# Designing a minibinder against NAD(+) synthetase

The target is a bacterial NH(3)-dependent NAD(+) synthetase.

Target sequence: MKPQNLHFDYGLVEAILVPFIRNEIRKFGFGSVVLGLSGGIDSAVVCELAVRALGVENVLALMMPYKTSSQESLDHAELMVDRLGIRYEIMPVTEVVDAFFATRPDASRLRRGNVMARSRMLCLYDVSARDGCLVLGTSNKTELMLGYGTMFGDMASAVNPIGDLYKTQIFGLARHLGIPAPLIDKPPSADLWEGQSDEADLGFSYEEVDQLLYMMLEERMDRDAILAEGIDSAFYQRVRSMVVRNQYKRMMPVIAKLSSRTPGIDFRYARDWQEVR

Starting binder sequence: DEREELLELAERIQDGEESDEAFRQLRRIARSFSNPTIRQLIRFFLNAQDPDFREYLLALLISMVREEMRGRTNSKEVIEEFLEDYEDRFDRDR

Structure prediction before any mutation:
């Protein structure tokens, strides 16, 4: 059995995602969005799609550096601002994060990364309330399936246009959209500390894990079929474990169901419900 | 002809024939249809859950098959023209 090609026709993908953004934003009577622009390729792609869907005047980018954020990331975020001609604001999170940890000096890198991501979420949702706009998500399918993100941090959004795209498909879409080469060519990073790279933290490349995820999730191959394709057994087990143990990050909170009209289970109408009346 | 078969099926589905058999026929066509962009579009339609979005994808599918039958070889042009036309209809009203 041959693994499936992860390739899409990205002209078709654009033709799907642009109307998706426009329709989902307009369903509640909103006309504009805010997103975090990190200098990474995912936020660049979402920003480009948002401009194509809503127009430059209806997209606000937030740059939310921490004191360890690289100048390269800031430069690449500004490159997208200059390319698109959108409005932006710089909202450093250094003081908020450092104040939180002033009485917690022994906090792990994990805890510090989570607070940083949630501090950025605070900025985005404050702007959402201030301007009457919706937050666009920038988490891709690979991150969502591996649980490589912070619940109620970078994973929080009102609308996520790229959540069904693997990281390697984000690169394909970015090339189609004409995203500048500096953003495409740099290694993926969450920019949490000096020298951080996603693939070093994860212990595998996105190309490797996306191929495995495609076999597991899209082709629904069992373990033996996957190993027969030449996938290392330890690699398979590690990725499978990440997918299984992080299911809670992909779900709404479990609700103790006591009625036949439980929110999100039995009481679930369209997002534009109040217009139907 | 695979294009005529697909067009007749897609038009019946657009007219309300949303049976398990019709969707099974679409899945079979999606595995073997010569145009890879159309194969992907069929799969996107089969996976879509939002009724308005399903209607959009089906209309795009029908348009692409019709233009291919008329000898249009540039899927990118067909998609771009469809998107422009659909956005004009969508913006004006229902």
């Amino acid at each position: 059995m041959k693994p499936q090609n992860l390739h899409f026709d990205y002209g078709l993908v654009e033709a799907i995602l642009v109307p998706f953004i426009r329709n989902e934003i307009r369903k509640f009577g909103f006309g504009s969005v805010v997103l975090g622009l990190s200098g990474g390729i995912d936020s660049a792609v979402v920003c480009e799609l948002a401009v194509r869907a809503l127009g430059v005047e209806n997209v606000l980018a937030l740059m939310m550096p921490y004191k360890t954020s690289s100048q390269e990331s800031l430069d690449h975020a500004e490159l997208m601002v200059d390319r698109l001609g959108i409005r932006y604001e710089i909202m450093p999170v250094t003081e908020v994060v450092d104040a939180f940890f002033a009485t917690r000096p022994d906090a792990s890198r994990l805890r510090r990364g989570n607070v940083m991501a949630r501090s950025r979420m605070l900025c985005l949702y404050d702007v959402s309330a201030r301007d009457g706009c919706l937050v666009l998500g920038t988490s891709n399918k690979t991150e969502l399936m591996l649980g490589y993100g912070t619940m109620f941090g970078d994973m929080a959004s009102a609308v996520n246009p790229i959540g069904d795209l693997y990281k390697t498909q984000i690169f394909g879409l970015a090339r189609h959209l004409g995203i500048p080469a500096p953003l495409i060519d740099k290694p993926p990073s969450a920019d949490l500390w000096e020298g951080q790279s996603d693939e070093a933290d994860l212990g595998f490349s996105y190309e490797e894990v996306d191929q495995l995820l495609y076999m597991m999730l899209e082709e629904r191959m069992d373990r033996d079929a996957i190993l027969a394709e030449g996938i290392d057994s330890a690699f398979y087990q590690r990725v499978r474990s990440m997918v299984v143990r992080n299911q809670y990050k992909r779900m709404m909170p479990v609700i103790a169901k006591l009625s036949s009209r439980t929110p999100g289970i039995d009481f679930r109408y369209a997002r534009d419900w109040q217009e139907v009346r | 002809d695979e294009r005529e078969e697909l067009l007749e099926l897609a038009e019946r589905i657009q007219d309300g024939e949303e049976s398990d058999e019709a969707f099974r026929q679409l899945r079979r066509i999606a595995r073997s249809f010569s145009n890879p962009t159309i194969r992907q579009l069929i799969r996107f339609f089969l996976n879509a859950q939002d009724p308005d979005f399903r209607e959009y994808l089906l209309a795009l599918l029908i348009s692409m098959v019709r233009e291919e039958m008329r000898g249009r070889t540039n899927s990118k042009e067909v998609i771009e023209e469809f998107l422009e036309d659909y956005e004009d209809r969508f913006d004006r009203d229902r």

All structures and changes in binding described here are computational predictions, not experimental observations.

## The binding face of helices 3, 4 and 5

The starting design is the current lead, and the first candidate makes two edits to it: L60V in helix 4 and I79M in helix 5. Binder L60 only grazes target L12, while I79 rests against it. The pair is expected to reduce affinity. V60 has no lasting contact, although M79 reaches target L12 and A15, and binder K76 now meets target H176. Added contacts need not mean a better design, and valine's poor fit to helices may outweigh them.

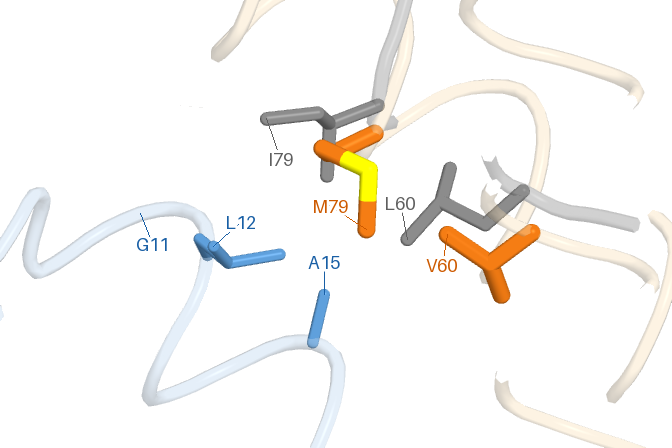
Edits I79M and L60V near target G11, L12 and A15, with old side chains in gray, new ones in orange and target residues in blue. These views use one predicted model apiece and draw its polar contacts as dashes; the text counts only contacts that most of the models share.

Next come Q40F in helix 3 and D91T in helix 5. Binder Q40 hydrogen-bonds to the backbone of target H7 and D9 and lies against F8, while D91 just brushes target R26. By the model, this candidate is far less likely to bind. No reliable placement emerges, so there are no new contacts to inspect. A plausible cause is that a phenylalanine ring cannot replace glutamine's hydrogen bonds, though D91T may contribute.

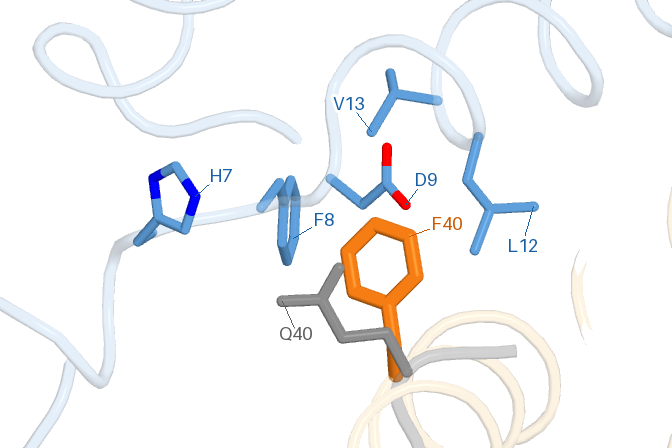
Edit Q40F with target H7, F8, D9, L12 and V13.

F53Y in helix 4 is paired with L83A in helix 5. Binder F53 sits against target I16, and L83 against target P19. The edits are predicted to be harmless but bring no gain, so the current lead stays. Y53 keeps the I16 contact, while A83 only skims target A15. Unless the effects cancel, both the added hydroxyl and the smaller side chain appear tolerable.

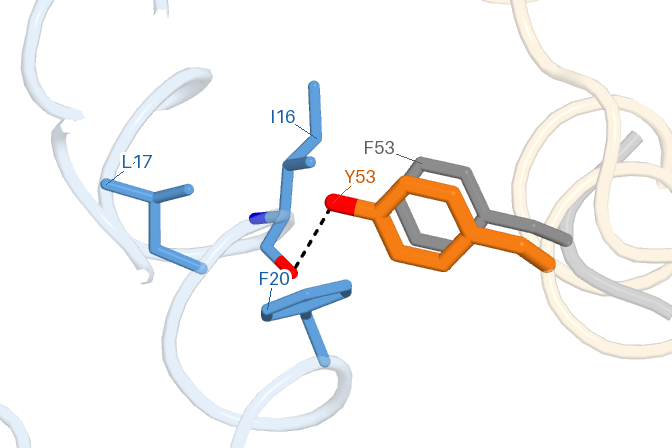
Edit F53Y with target I16, L17 and F20.

Another candidate combines F44L in helix 3 with D50Y in the following loop. Binder F44 nestles among target F8, L12 and I16, and D50 forms a salt bridge with target K27. This is predicted to diminish binding. L44 touches the same hydrophobic residues, but Y50 finds no stable partner. The cost could come from the lost charge pair, from leucine filling the patch less fully, or both.

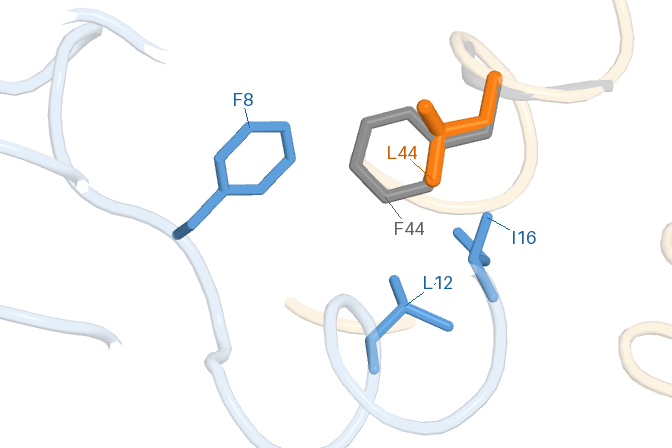
Edit F44L with target F8, L12 and I16.

L57F in helix 4 and I79Q in helix 5 alter residues that lean on target I16 and L12, respectively. Together they are expected to hurt. Both new side chains keep those partners, while binder D52 gains a salt bridge to target K27 and L83 reaches target V18. The contacts do not explain the result, though placing a polar amide against leucine may be costly.

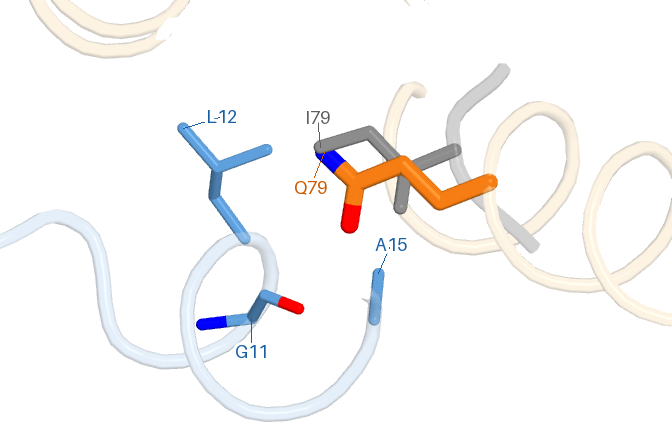
Edit I79Q with target G11, L12 and A15.

## Around target L12

L41V in helix 3 and L60G in helix 4 shorten two binder leucines. L41 presses against target L12, which L60 touches only lightly. The combination is expected to reduce affinity sharply. The model cannot place this binder with confidence. Glycine is flexible and valine branches close to the backbone, so both may unsettle their helices while also removing hydrophobic bulk.

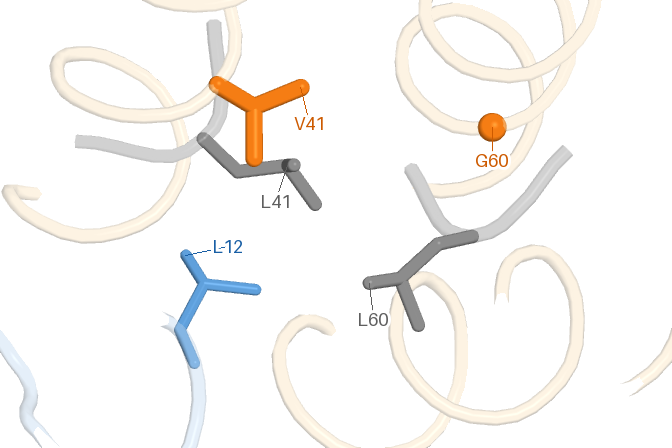
Edits L41V and L60G with target L12.

L41V now appears with T37Y, also in helix 3. Binder T37 hydrogen-bonds to target D9 and, like L41, contacts target L12. These edits are predicted to be harmful. V41 still meets L12, but Y37 lies against D9 without the hydrogen bond. The binder shifts: its Q40 gains contact with target L12 but loses its bonds to the target backbone, and its F90 leaves target N23. The bulky tyrosine may be pushing helix 3 out of position.

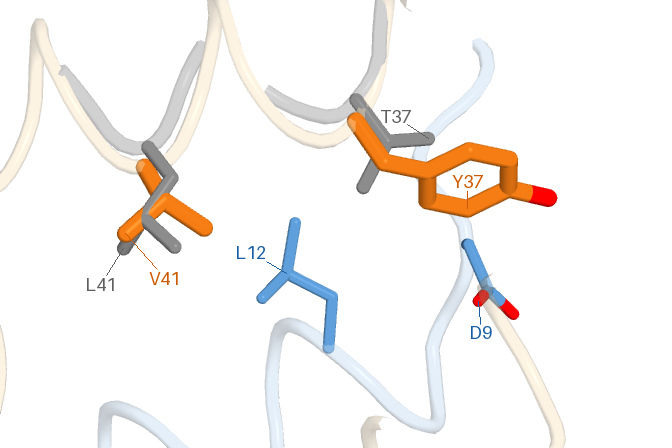
Edits T37Y and L41V with target D9 and L12, the old binder overlaid on the new pose.

## Along the target helix and at the rim

The next candidate carries L57A in helix 4 and F90M in helix 5. Binder L57 contacts target I16, and F90 lies against target N23. The pair is expected to enhance affinity and becomes the current lead. A57 has no persistent contact and M90 scarcely reaches N23, so the contacts do not explain the gain. Smaller side chains may ease crowding, but neither edit can be credited alone.

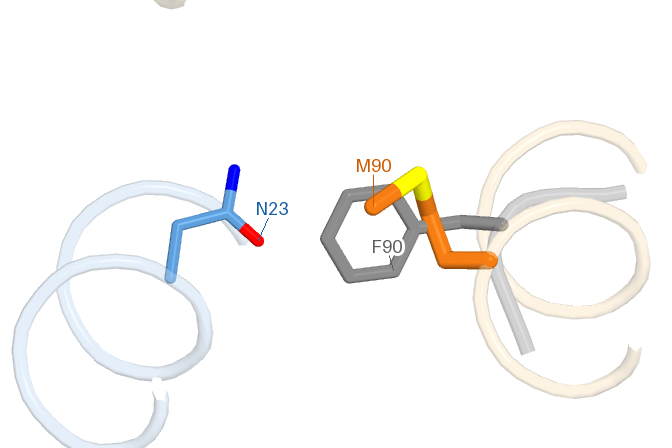
Edit F90M with target N23.

Q49R, in the loop after helix 3, comes with K76Q in helix 5. Binder Q49 grazes target R268, and K76 has no regular partner. This candidate is predicted to boost binding, and both edits are carried forward. R49 makes no lasting contact, while Q76 lightly touches target D9, G11 and H176. Such faint contacts explain little, although moving a positive charge from one site to another may matter.

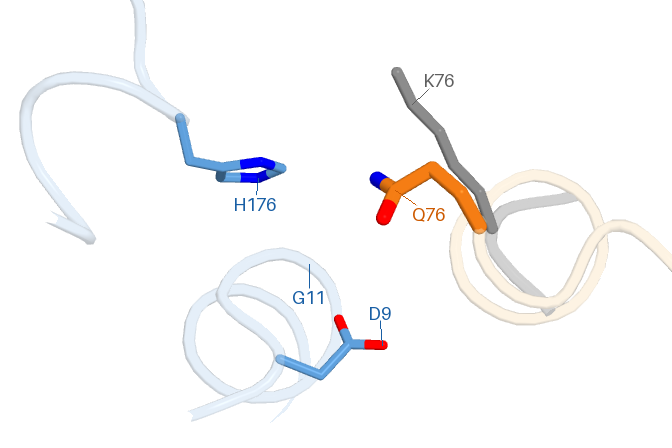
Edit K76Q with target D9, G11 and H176.

F53Q and M90Q put glutamines into helices 4 and 5. In the current lead, F53 rests on target I16 and M90 has no consistent contact. By the model, the result is more likely to bind, and it takes over as the current lead. Q53 lies against target F20, binder Y56 picks up I16, and Q90 hydrogen-bonds to target R22 and N23. An amide probably suits that polar patch better than methionine, though the rearrangement around I16 may also help.

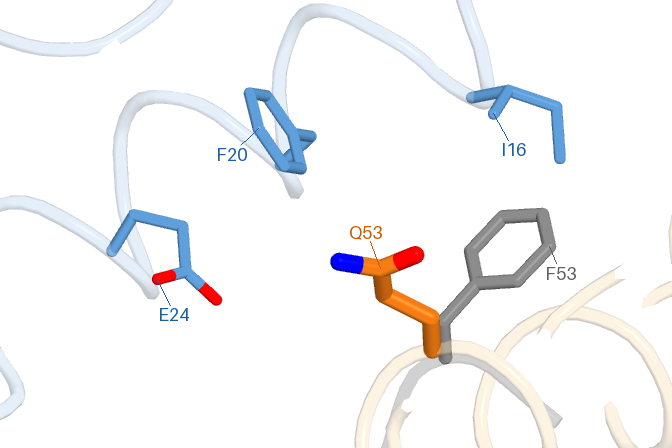
Edit F53Q with target I16, F20 and E24.

## The hydrophobic patch beside target F8

F44Y in helix 3 is tried with V65Q in helix 4. Binder F44 now contacts target F8, L12, V13 and I16, whereas V65 does not engage the target. Affinity is expected to fall. Y44 retains only I16, binder Y56 loses its own contact with I16, and Q65 gains no partner. The tyrosine hydroxyl probably fits poorly in this nonpolar patch, since burying it means giving up hydrogen bonds to water.

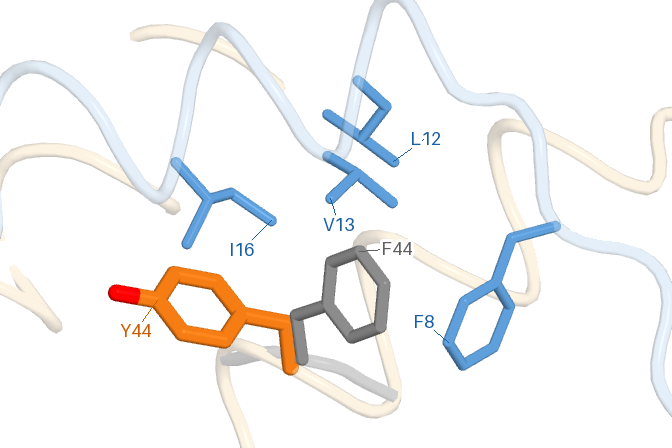
Edit F44Y with target F8, L12, V13 and I16.

The following candidate pairs F44Y with L60F in helix 4. Binder F44 covers the same patch, and L60 brushes target L12 and A15. The edits are predicted to diminish binding. F60 makes fuller contact with L12 and A15, and binder Q40 settles against target D9. However, Y44 again keeps only I16, while binder Y56 and R94 lose target I16 and R26, respectively. The repeated pattern points to F44Y, although it is never tested alone.

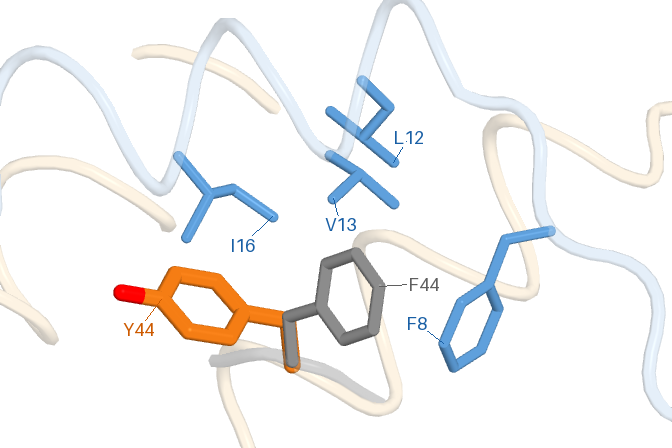
Edit F44Y beside target F8, L12, V13 and I16.

## The periphery and helix 5

E18A, in a binder loop, and A22I, in helix 2, replace residues with no sustained target contact. Predicted binding is essentially unchanged, and the current lead is kept. Neither new side chain engages the target, which probably explains the indifference.

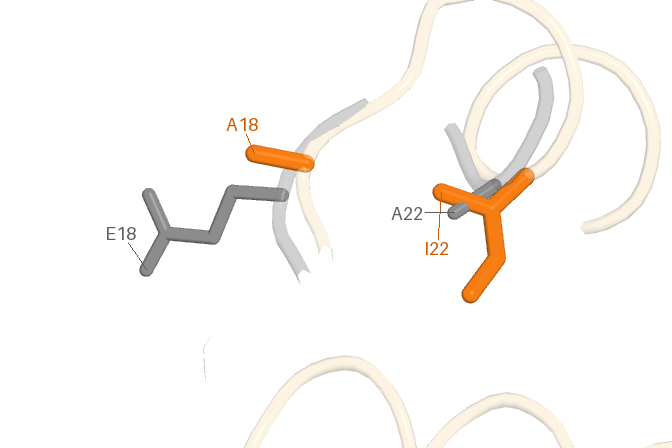
Edits E18A and A22I, with no target residue close enough to be drawn.

L83G in helix 5 is combined with R94K at the binder's C-terminus. L83 rests on target V18 and P19, while R94 lies against target R26 despite their like charges. This candidate is expected to hurt binding greatly. G83 loses hold of the target, and K94 keeps the repulsion without the close fit. Binder Y56 also stops nestling against target A15, and Y86 loses target P19 and its hydrogen bond to N23. Because alanine at 83 appears tolerable in an earlier background, glycine's loosening of the helix is a likelier cause than lost bulk alone.

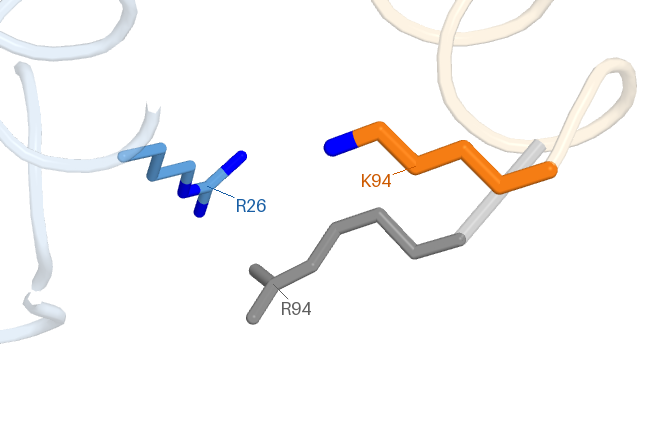
Edit R94K with target R26.

## The whole interface

The best design carries Q49R, F53Q, L57A, K76Q and F90Q, the last reached by way of methionine. By the model, it is far more likely to bind than the starting design, and its interface is predicted with confidence.

Final binder sequence: DEREELLELAERIQDGEESDEAFRQLRRIARSFSNPTIRQLIRFFLNARDPDQREYALALLISMVREEMRGRTNSQEVIEEFLEDYEDRQDRDR

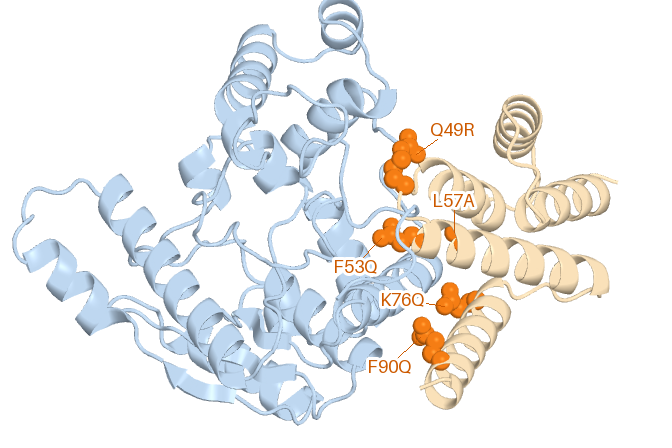
The final complex, with the target in pale blue, the binder in pale orange and side chains that differ from the start as orange spheres.

The predictions favor a hydrophobic center with polar anchors at either end. In the center, binder F44 covers target F8, L12, V13 and I16, with binder L41 and I79 also meeting L12. Binder Y56 spans target A15, I16 and P19 and hydrogen-bonds to the A15 backbone, while binder L83 and Y86 add cover at P19.

At one end, the model prefers hydrogen-bonding side chains, binder T37 and Q40, facing the target loop around D9. At the other, it favors binder Q90 bonding to target R22 and N23, with acidic E87 and D91 pairing with R22. Binder D50 supplies a salt bridge to target K27. A small residue at binder position 57, glutamines at 53 and 76, and arginine at 49 are also favored, though each is judged only as part of a pair.

The predictions disfavor designs with aromatic rings at binder positions 37, 40 or 50, tyrosine at 44, or glycine at helical positions 60 and 83.